Nanobody substitutions against a Nif11 domain-containing protein

A mostly helical surface that mixes leucine, isoleucine and methionine with serines, amides and an aspartate poses a double problem. A binder has to cover the nonpolar side chains while giving nearby polar groups something in return for the water they lose. Here that surface belongs to a Nif11 domain-containing protein from Synechococcales, and the binder is a nanobody. All structures and binding changes come from a prediction model, not from the lab.

Target sequence: MDNHSQGNEDNLLIDRIHALSMALRSSPNLASMVRSSTNPQQIVDIAQSLNIEISIQLLRKFSSQLSAPYWPWENQNSEMRRKFFED

Starting nanobody: QVKLEESGGGLVQAGRSLRLSCAASEHLSSLVTLGWFRQAPGKERESVAVIIVDNGQTSYADSVKGRFTISRDNAKKTLYLQMNSLKPEDTAVYYCAALSLSSGGALSWGQGTQVTVSS

The two are predicted to dock like this:
Amino acid sequence: MDNHSQGNEDNLLIDRIHALSMALRSSPNLASMVRSSTNPQQIVDIAQSLNIEISIQLLRKFSSQLSAPYWPWENQNSEMRRKFFED
Amino acid sequence: QVKLEESGGGLVQAGRSLRLSCAASEHLSSLVTLGWFRQAPGKERESVAVIIVDNGQTSYADSVKGRFTISRDNAKKTLYLQMNSLKPEDTAVYYCAALSLSSGGALSWGQGTQVTVSS
């Protein structure tokens, strides 16, 4: 497996997470919806409304780096983050 | 759940203009995002234009920048898409979509309106 190819895909995908984060900082209503989310599909759907295509797998993968107050897993709480993504 | 109804589609020659409308069942200011999507036959639905309601920011797909303008009339509860300099590749079913605070993240969709651009 080519580490450079995987790293490039991750960078492109993390750009989508960063775009979502920027929108959340500029919109209290979007931030409130994300904060109130009870499952990851709700966040994926919110992103879709902004033309930001992410997956649950992508969101889970980078969730430990998403520490802003509007993420529903209460920044740095690994147990809440794990539960949020639990099937 | 907000109900959305598109209108204004049709057959139009390349280079011409068309204006789409989307009537909403509630005030647009109570919604979170408003947008237009399109789906050509055999292709996945793609975003065309979006407004973030509480700050007014808009964004467009690269393929339509400079040609399409999203706008709204709050008094009429109506979202618009002005489509100028139409090209055959703009041929698609166009959908209005909205996100509301009560939807849990799910977009509400209209039924779609067909736009066909002939050369």

Numbering runs sequentially along each chain and follows no antibody scheme. Residues belong to the nanobody unless marked as the target's. Each variant is made from, and compared with, the baseline, which is the best design up to that point.

Thr33Trp, in CDR1, underperforms badly in silico. The threonine packs against target Ser49 and hydrogen bonds to it, whereas the tryptophan variant cannot be placed on the target with confidence. The rigid indole may not fit where the small hydroxyl side chain sits. The baseline stands.

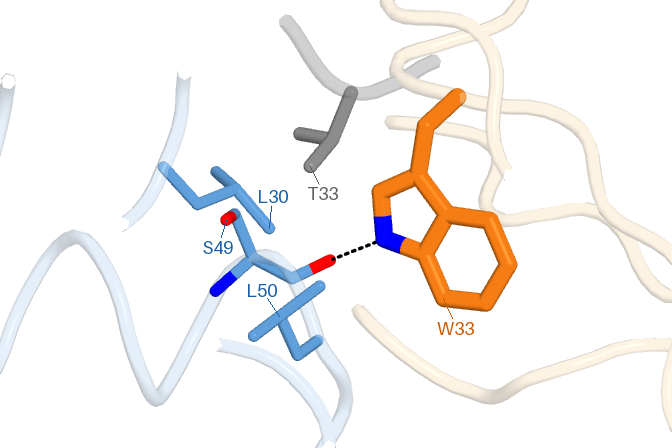
Thr33Trp near target Leu30, Ser49 and Leu50, with the old side chain in gray, the new one in orange and target residues in blue. Only one of the repeated predictions is pictured each time, with dashes for its possible hydrogen bonds; the text follows the consensus of the predictions, so the two can differ.

With Gly105Tyr, in CDR3, predicted affinity falls sharply. The glycine only grazes target Met33, Gln42, Asp45 and Ile46, and the tyrosine yields no reliable complex. A large ring could crowd those neighbors or distort the loop. Glycine stays.

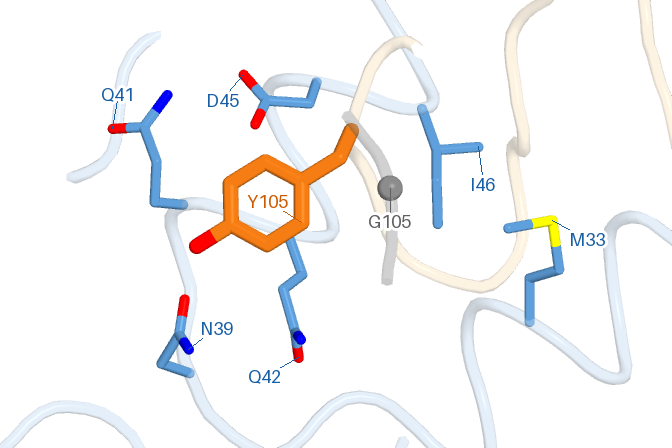
Gly105Tyr laid onto the baseline pose, near target Met33, Gln42, Asp45 and Ile46.

Thr33Tyr is computed to be strongly unfavorable. Like threonine, tyrosine has a hydroxyl, but it lies at the far end of a ring, probably out of position for the bond to target Ser49. The binding mode again becomes uncertain, and the substitution is dropped.

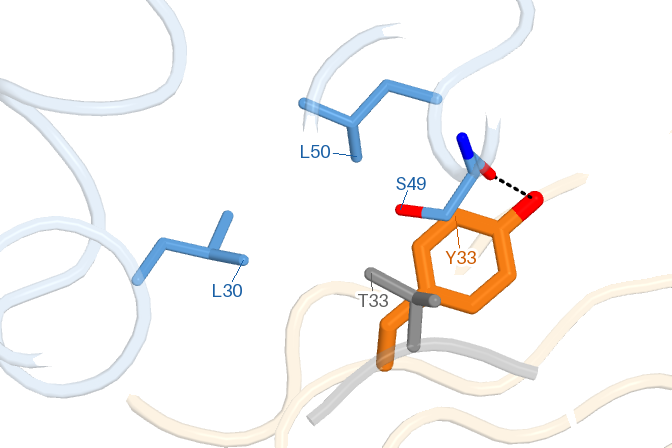
Thr33Tyr beside target Leu30, Ser49 and Leu50.

Leu101Val + Gly104Val + Leu107Val, all in CDR3, is inferior by the score and is not kept. Leu101 packs on target Asn29 and Met33, but valine just brushes the methionine. Position 104 loses its backbone hydrogen bond to target Gln42. Position 107 trades packing on target Ser49 for a faint touch of target Asp45, and Thr33 stops packing on that serine too. Valine seems too short to replace these leucines, though the three effects cannot be separated.

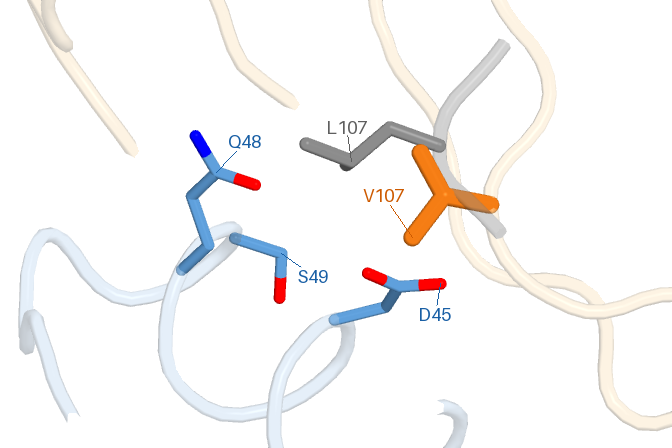
Leu107Val with target Asp45, Gln48 and Ser49.

For Gln57Val + Ser59Ile + Leu101Phe, predicted affinity is higher. In CDR2, position 57 gives up a marginal contact with target Ser26, while Ile59 begins to graze target Leu50, which the serine does not reach. Phe101 keeps the leucine's packing on target Asn29 and Met33 and adds target Ser32, and Asp54 gains packing on target Asn29. The broader ring is a plausible contributor, but no substitution is isolated. All three enter the baseline.

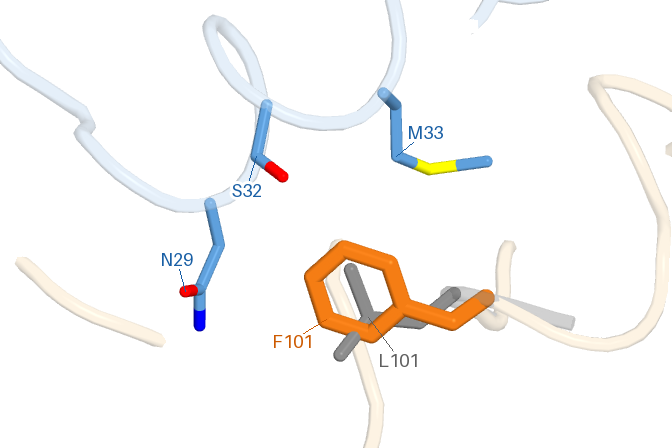
Leu101Phe against target Asn29, Ser32 and Met33.

Val32Ala + Asn55Val + Gly104Asn is far inferior by the score, so the baseline holds. Val32 in CDR1 packs on target Asn29, Leu30 and Met33. Asn55 in CDR2 hydrogen bonds to both the side chain and backbone of target Ser26, and the Gly104 backbone bonds to target Gln42. The variant has no dependable pose. Reduced nonpolar bulk, a missing amide or a less flexible loop could each be responsible.

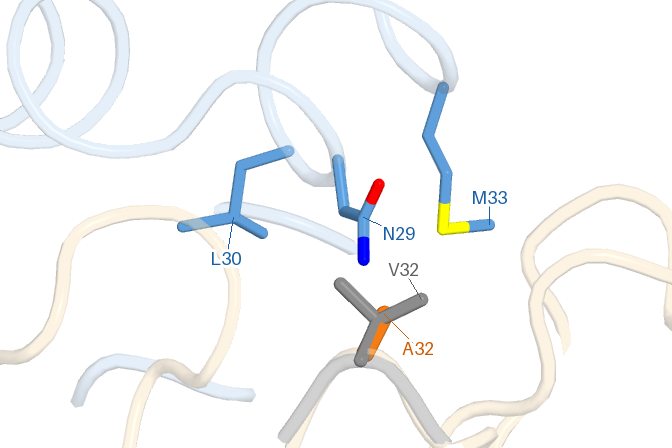
Val32Ala laid onto the baseline pose, with target Asn29, Leu30 and Met33.

Predicted affinity is much lower for Asp54Asn + Leu99Ile + Ser100Asn, which is discarded. Asp54 hydrogen bonds to target Ser27 and the backbone of target Asn29. In CDR3, Leu99 packs on target Met33, Ile46 and Ser49, and Ser100 skims the methionine. The model finds no convincing placement for the variant. These substitutions look conservative, but asparagine lacks aspartate's charge and isoleucine branches nearer the backbone than leucine, either of which might matter.

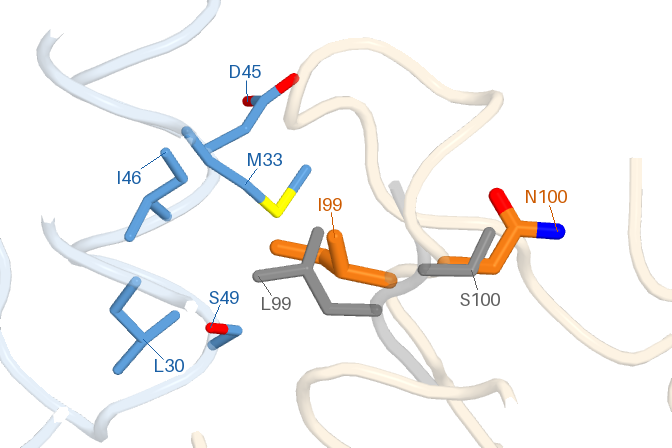
Leu99Ile + Ser100Asn near target Leu30, Met33, Asp45, Ile46 and Ser49.

Leu107Arg outperforms the baseline in silico and is carried forward. Leucine packs only on target Ser49, while arginine reaches target Gln48 as well. A long side chain with a charged tip probably suits this polar stretch of helix better than a short hydrocarbon does.

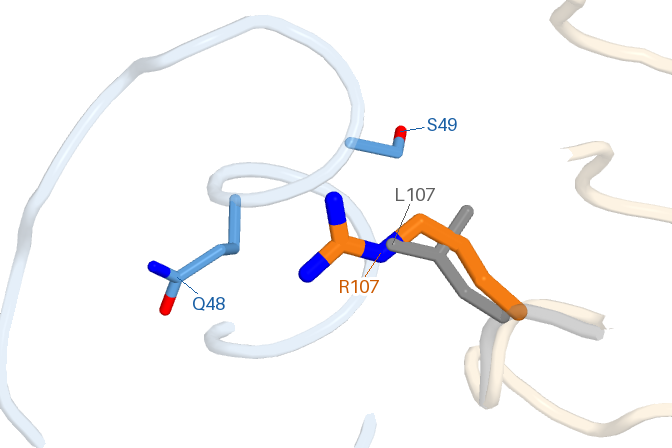
Leu107Arg alongside target Gln48 and Ser49.

Leu99Tyr makes predicted affinity fall steeply. Tyrosine retains the packing on target Met33 and Ile46, exchanges target Ser49 for Asp45, and hydrogen bonds to the backbone of target Asp45 and Ile46. Framework Phe37 gains packing on target Ser49 and Val50 on target Leu50, while Ile52 loses target Leu30. These contacts do not explain so large a drop. The baseline keeps its leucine.

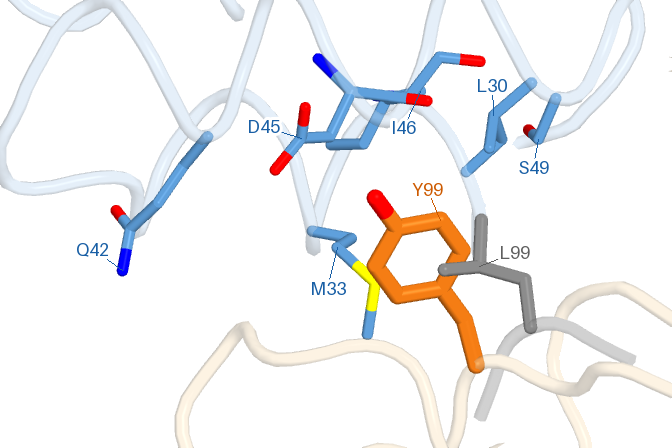
Leu99Tyr among target Leu30, Met33, Gln42, Asp45, Ile46 and Ser49.

Val32Thr + Asp54Glu + Gly105Asp is computed to be highly unfavorable and is set aside. No trustworthy complex emerges, so the causes are conjecture. Threonine brings a hydroxyl to where valine packs on target Leu30 and Met33. Glutamate may overshoot the hydrogen bonds to target Ser27 and Asn29, and Asp105 puts negative charge where glycine grazes target Asp45.

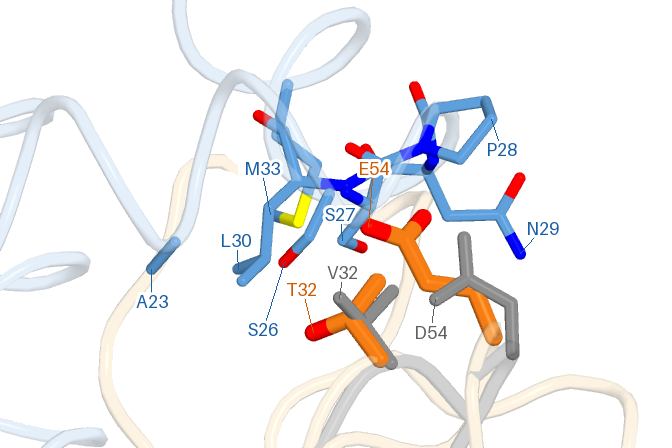
Asp54Glu + Val32Thr laid onto the baseline pose, near target Ser26, Ser27, Asn29, Leu30 and Met33.

Ile52Gly + Leu99Val + Phe101Leu underperforms by a wide margin in silico. Ile52 in CDR2 covers target Leu30 and Leu50, Leu99 covers target Met33, Ile46 and Ser49, and Phe101 covers target Asn29 and Met33. Shrinking all three probably removes too much buried nonpolar surface, and the pose can no longer be assigned. None is retained.

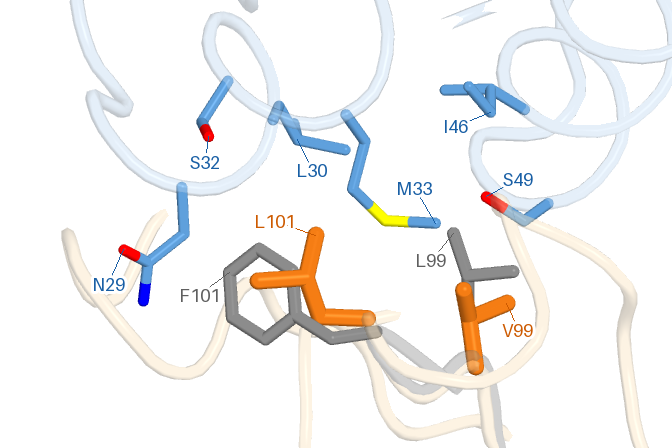
Leu99Val + Phe101Leu laid onto the baseline pose, near target Asn29, Met33, Ile46 and Ser49.

With Ile52Leu, predicted affinity is far lower. Isoleucine spans target Leu30 and Leu50, but leucine packs only on the latter, and a new contact between Phe37 and target Ser49 does not compensate. Since the two side chains are isomers, shape is the likely issue. Isoleucine remains.

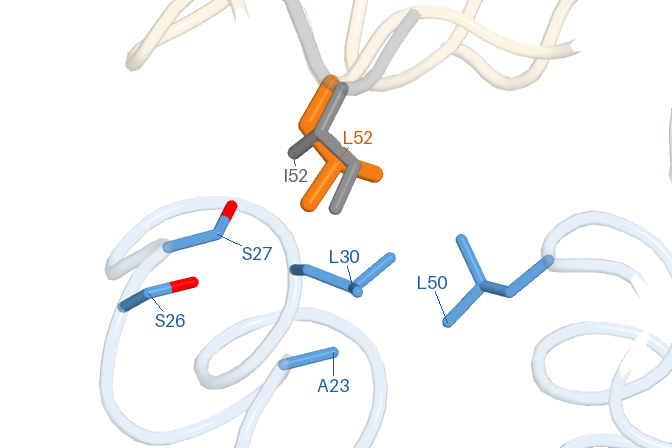
Ile52Leu near target Leu30 and Leu50.

Leu99Tyr + Ser103Thr + Gly105Pro is superior by the score and becomes the baseline. Tyr99 gives up the leucine's contact with target Ser49, packs on target Met33 and Ile46, and hydrogen bonds to that isoleucine's backbone. Position 103 makes no lasting contact as either residue. Pro105 turns the glycine's light touches into packing on target Met33, Ser37 and Gln42. In the framework, Phe37 gains target Gln48 and Ser49, and the Arg45 backbone bonds to target Gln48. Ile52 stops packing on target Leu30, and Arg107 on target Ser49. Because Tyr99 alone fares poorly, it appears to need its new loop neighbors, perhaps because proline stiffens CDR3 in a suitable shape.

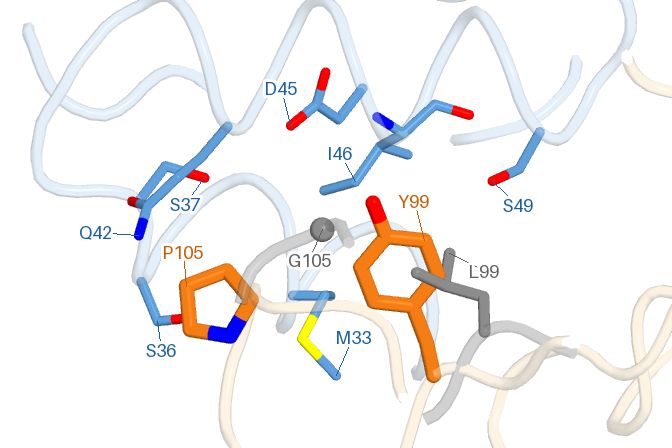
Leu99Tyr + Gly105Pro with target Met33, Ser36, Ser37, Gln42, Asp45, Ile46 and Ser49.

Gly104Val is computed to be very unfavorable and is rejected. Glycine now only skims target Met33, and valine has no steady contact. The losses lie elsewhere: the Arg45 bond to target Gln48, Ser47 packing on target Ser49, and Arg107 packing on target Asp45. The loop may need a backbone conformation that glycine adopts most easily, which also fits the earlier variants carrying valine or asparagine here.

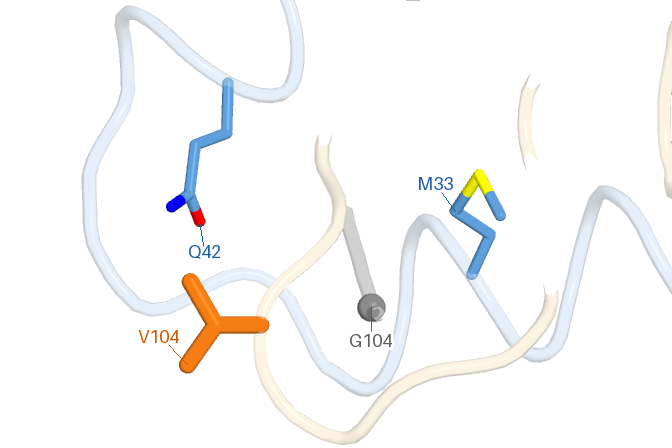
Gly104Val near target Met33 and Gln42.

Predicted affinity falls a long way with Ser100Lys. Serine brushes target Met33, whereas lysine finds no stable partner. Phe101 loses target Asn29, Arg107 loses its packing on target Asp45, and the Arg45 bond to target Gln48 disappears. The effect looks indirect, possibly a shift of CDR3 caused by the added charge. Serine is kept.

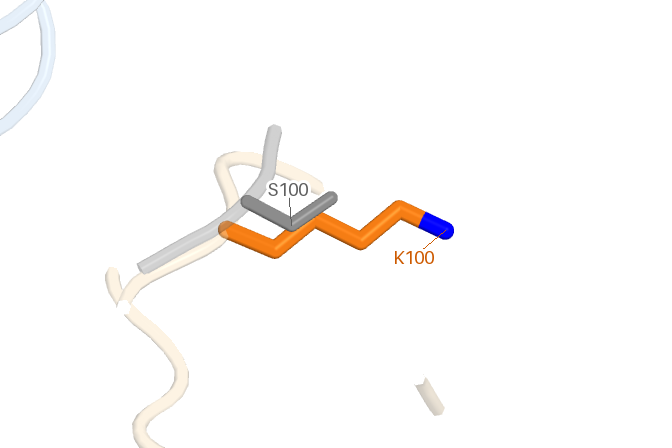
Ser100Lys, with no target residue close enough to be drawn.

Asn55Ser + Ile59Ser + Pro105Gly underperforms in silico, leaving the baseline in place. Ser55 loses the asparagine's hydrogen bonds to target Ser26, and Gly105 loses the proline's packing on target Met33, Ser37 and Gln42. Arg45 and Arg107 let go of target Gln48 and Asp45, respectively. Ser59 replaces packing on target Leu50 with hydrogen bonds to its backbone and to target Asn51, which Ser47 also bonds to. These gains apparently fall short of the losses.

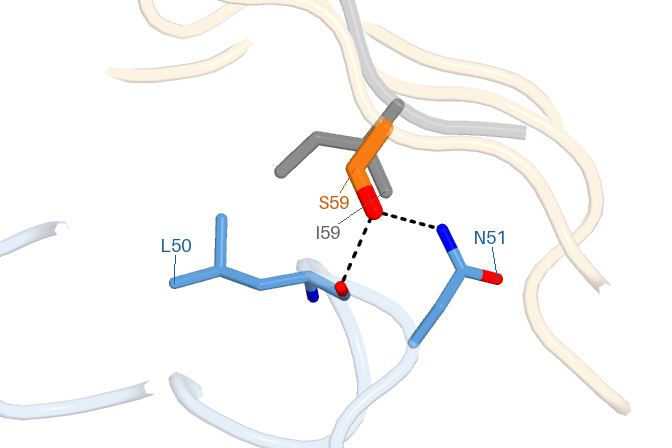
Ile59Ser beside target Leu50 and Asn51.

Pro105Gly alone gives much lower predicted affinity and is not adopted. Of the proline's packing on target Met33, Ser37 and Gln42, only a light touch of the methionine survives. Phe37 and Arg45 lose their contacts with target Gln48, and Arg107 its packing on target Asp45. This isolates proline as important in the Tyr99 loop, and shows that Thr103 does not rescue the tyrosine by itself. The preceding variant's milder drop hints that its serines offset part of this loss.

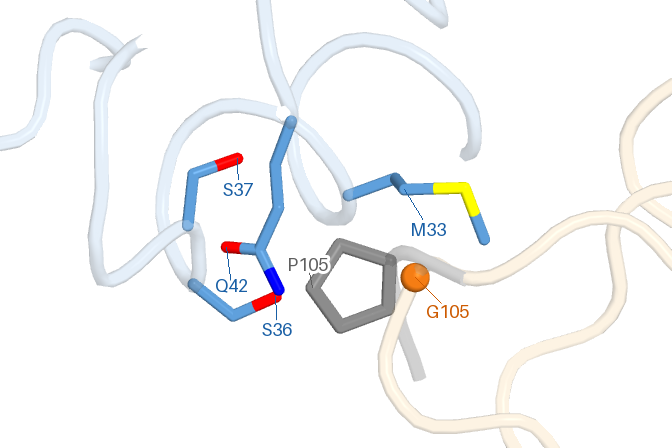
Pro105Gly with target Met33, Ser36, Ser37 and Gln42.

Thr33Met + Ile59Phe + Ser100Gln leaves predicted affinity about the same, so the baseline is unchanged. Thr33 by now only grazes target Leu30, while methionine packs on target Leu30, Ile46, Ser49 and Leu50. Phe59 packs on target Leu50 as isoleucine does, and Gln100 skims target Met33 as serine does. Ser47, Val50 and Ile52 gain contacts, but Phe101 and Pro105 stop packing on target Met33, which may cancel the benefit. In this setting, position 33 seems able to take a larger side chain that is flexible.

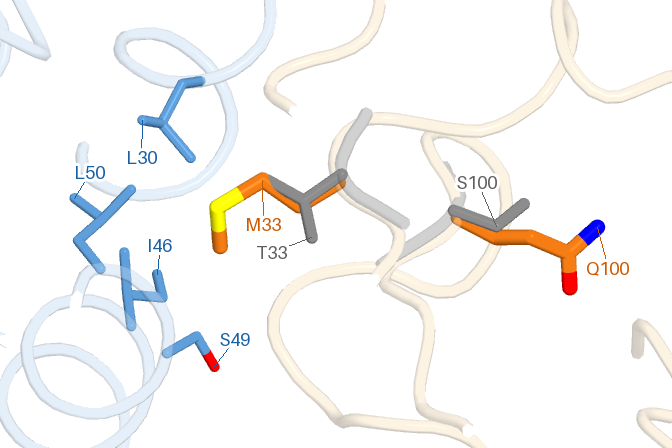
Thr33Met + Ser100Gln near target Leu30, Ile46, Ser49 and Leu50.

The best design overall is therefore the starting nanobody with Gln57Val + Ser59Ile + Leu99Tyr + Leu101Phe + Ser103Thr + Gly105Pro + Leu107Arg. Its predicted affinity is far higher than at the start, and its interface is modelled with confidence.

Final nanobody: QVKLEESGGGLVQAGRSLRLSCAASEHLSSLVTLGWFRQAPGKERESVAVIIVDNGVTIYADSVKGRFTISRDNAKKTLYLQMNSLKPEDTAVYYCAAYSFSTGPARSWGQGTQVTVSS

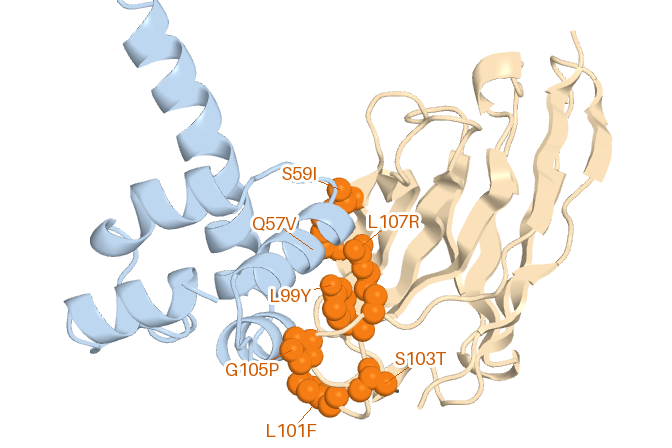
The final complex, with the target in pale blue, the nanobody in pale orange and the side chains that differ from the start as orange spheres.

The predictions favor close-fitting cover for the target's nonpolar residues. Val32, Tyr99, Phe101 and Pro105 surround target Met33, with Val32 also reaching target Leu30 and Tyr99 target Ile46. Val50, Ile52 and Ile59 cover target Leu50. Tyrosine at 99 is favored only together with proline at 105, and position 52 prefers isoleucine to leucine.

Around this patch, the predictions favor polar groups of matching reach. Asp54 and Asn55 hydrogen bond to target Ser26, Ser27 and Asn29, although neither is tested alone. Arg107 forms a salt bridge with target Asp45 and hydrogen bonds to target Gln48 and Ser49, a stretch that framework Phe37, Arg45 and Ser47 also engage. Gly104 seems worth keeping for loop shape. The computed results argue against aromatic rings at 33, tyrosine at 105, lysine at 100, valine at 104, and shrinking several nonpolar contact residues at once.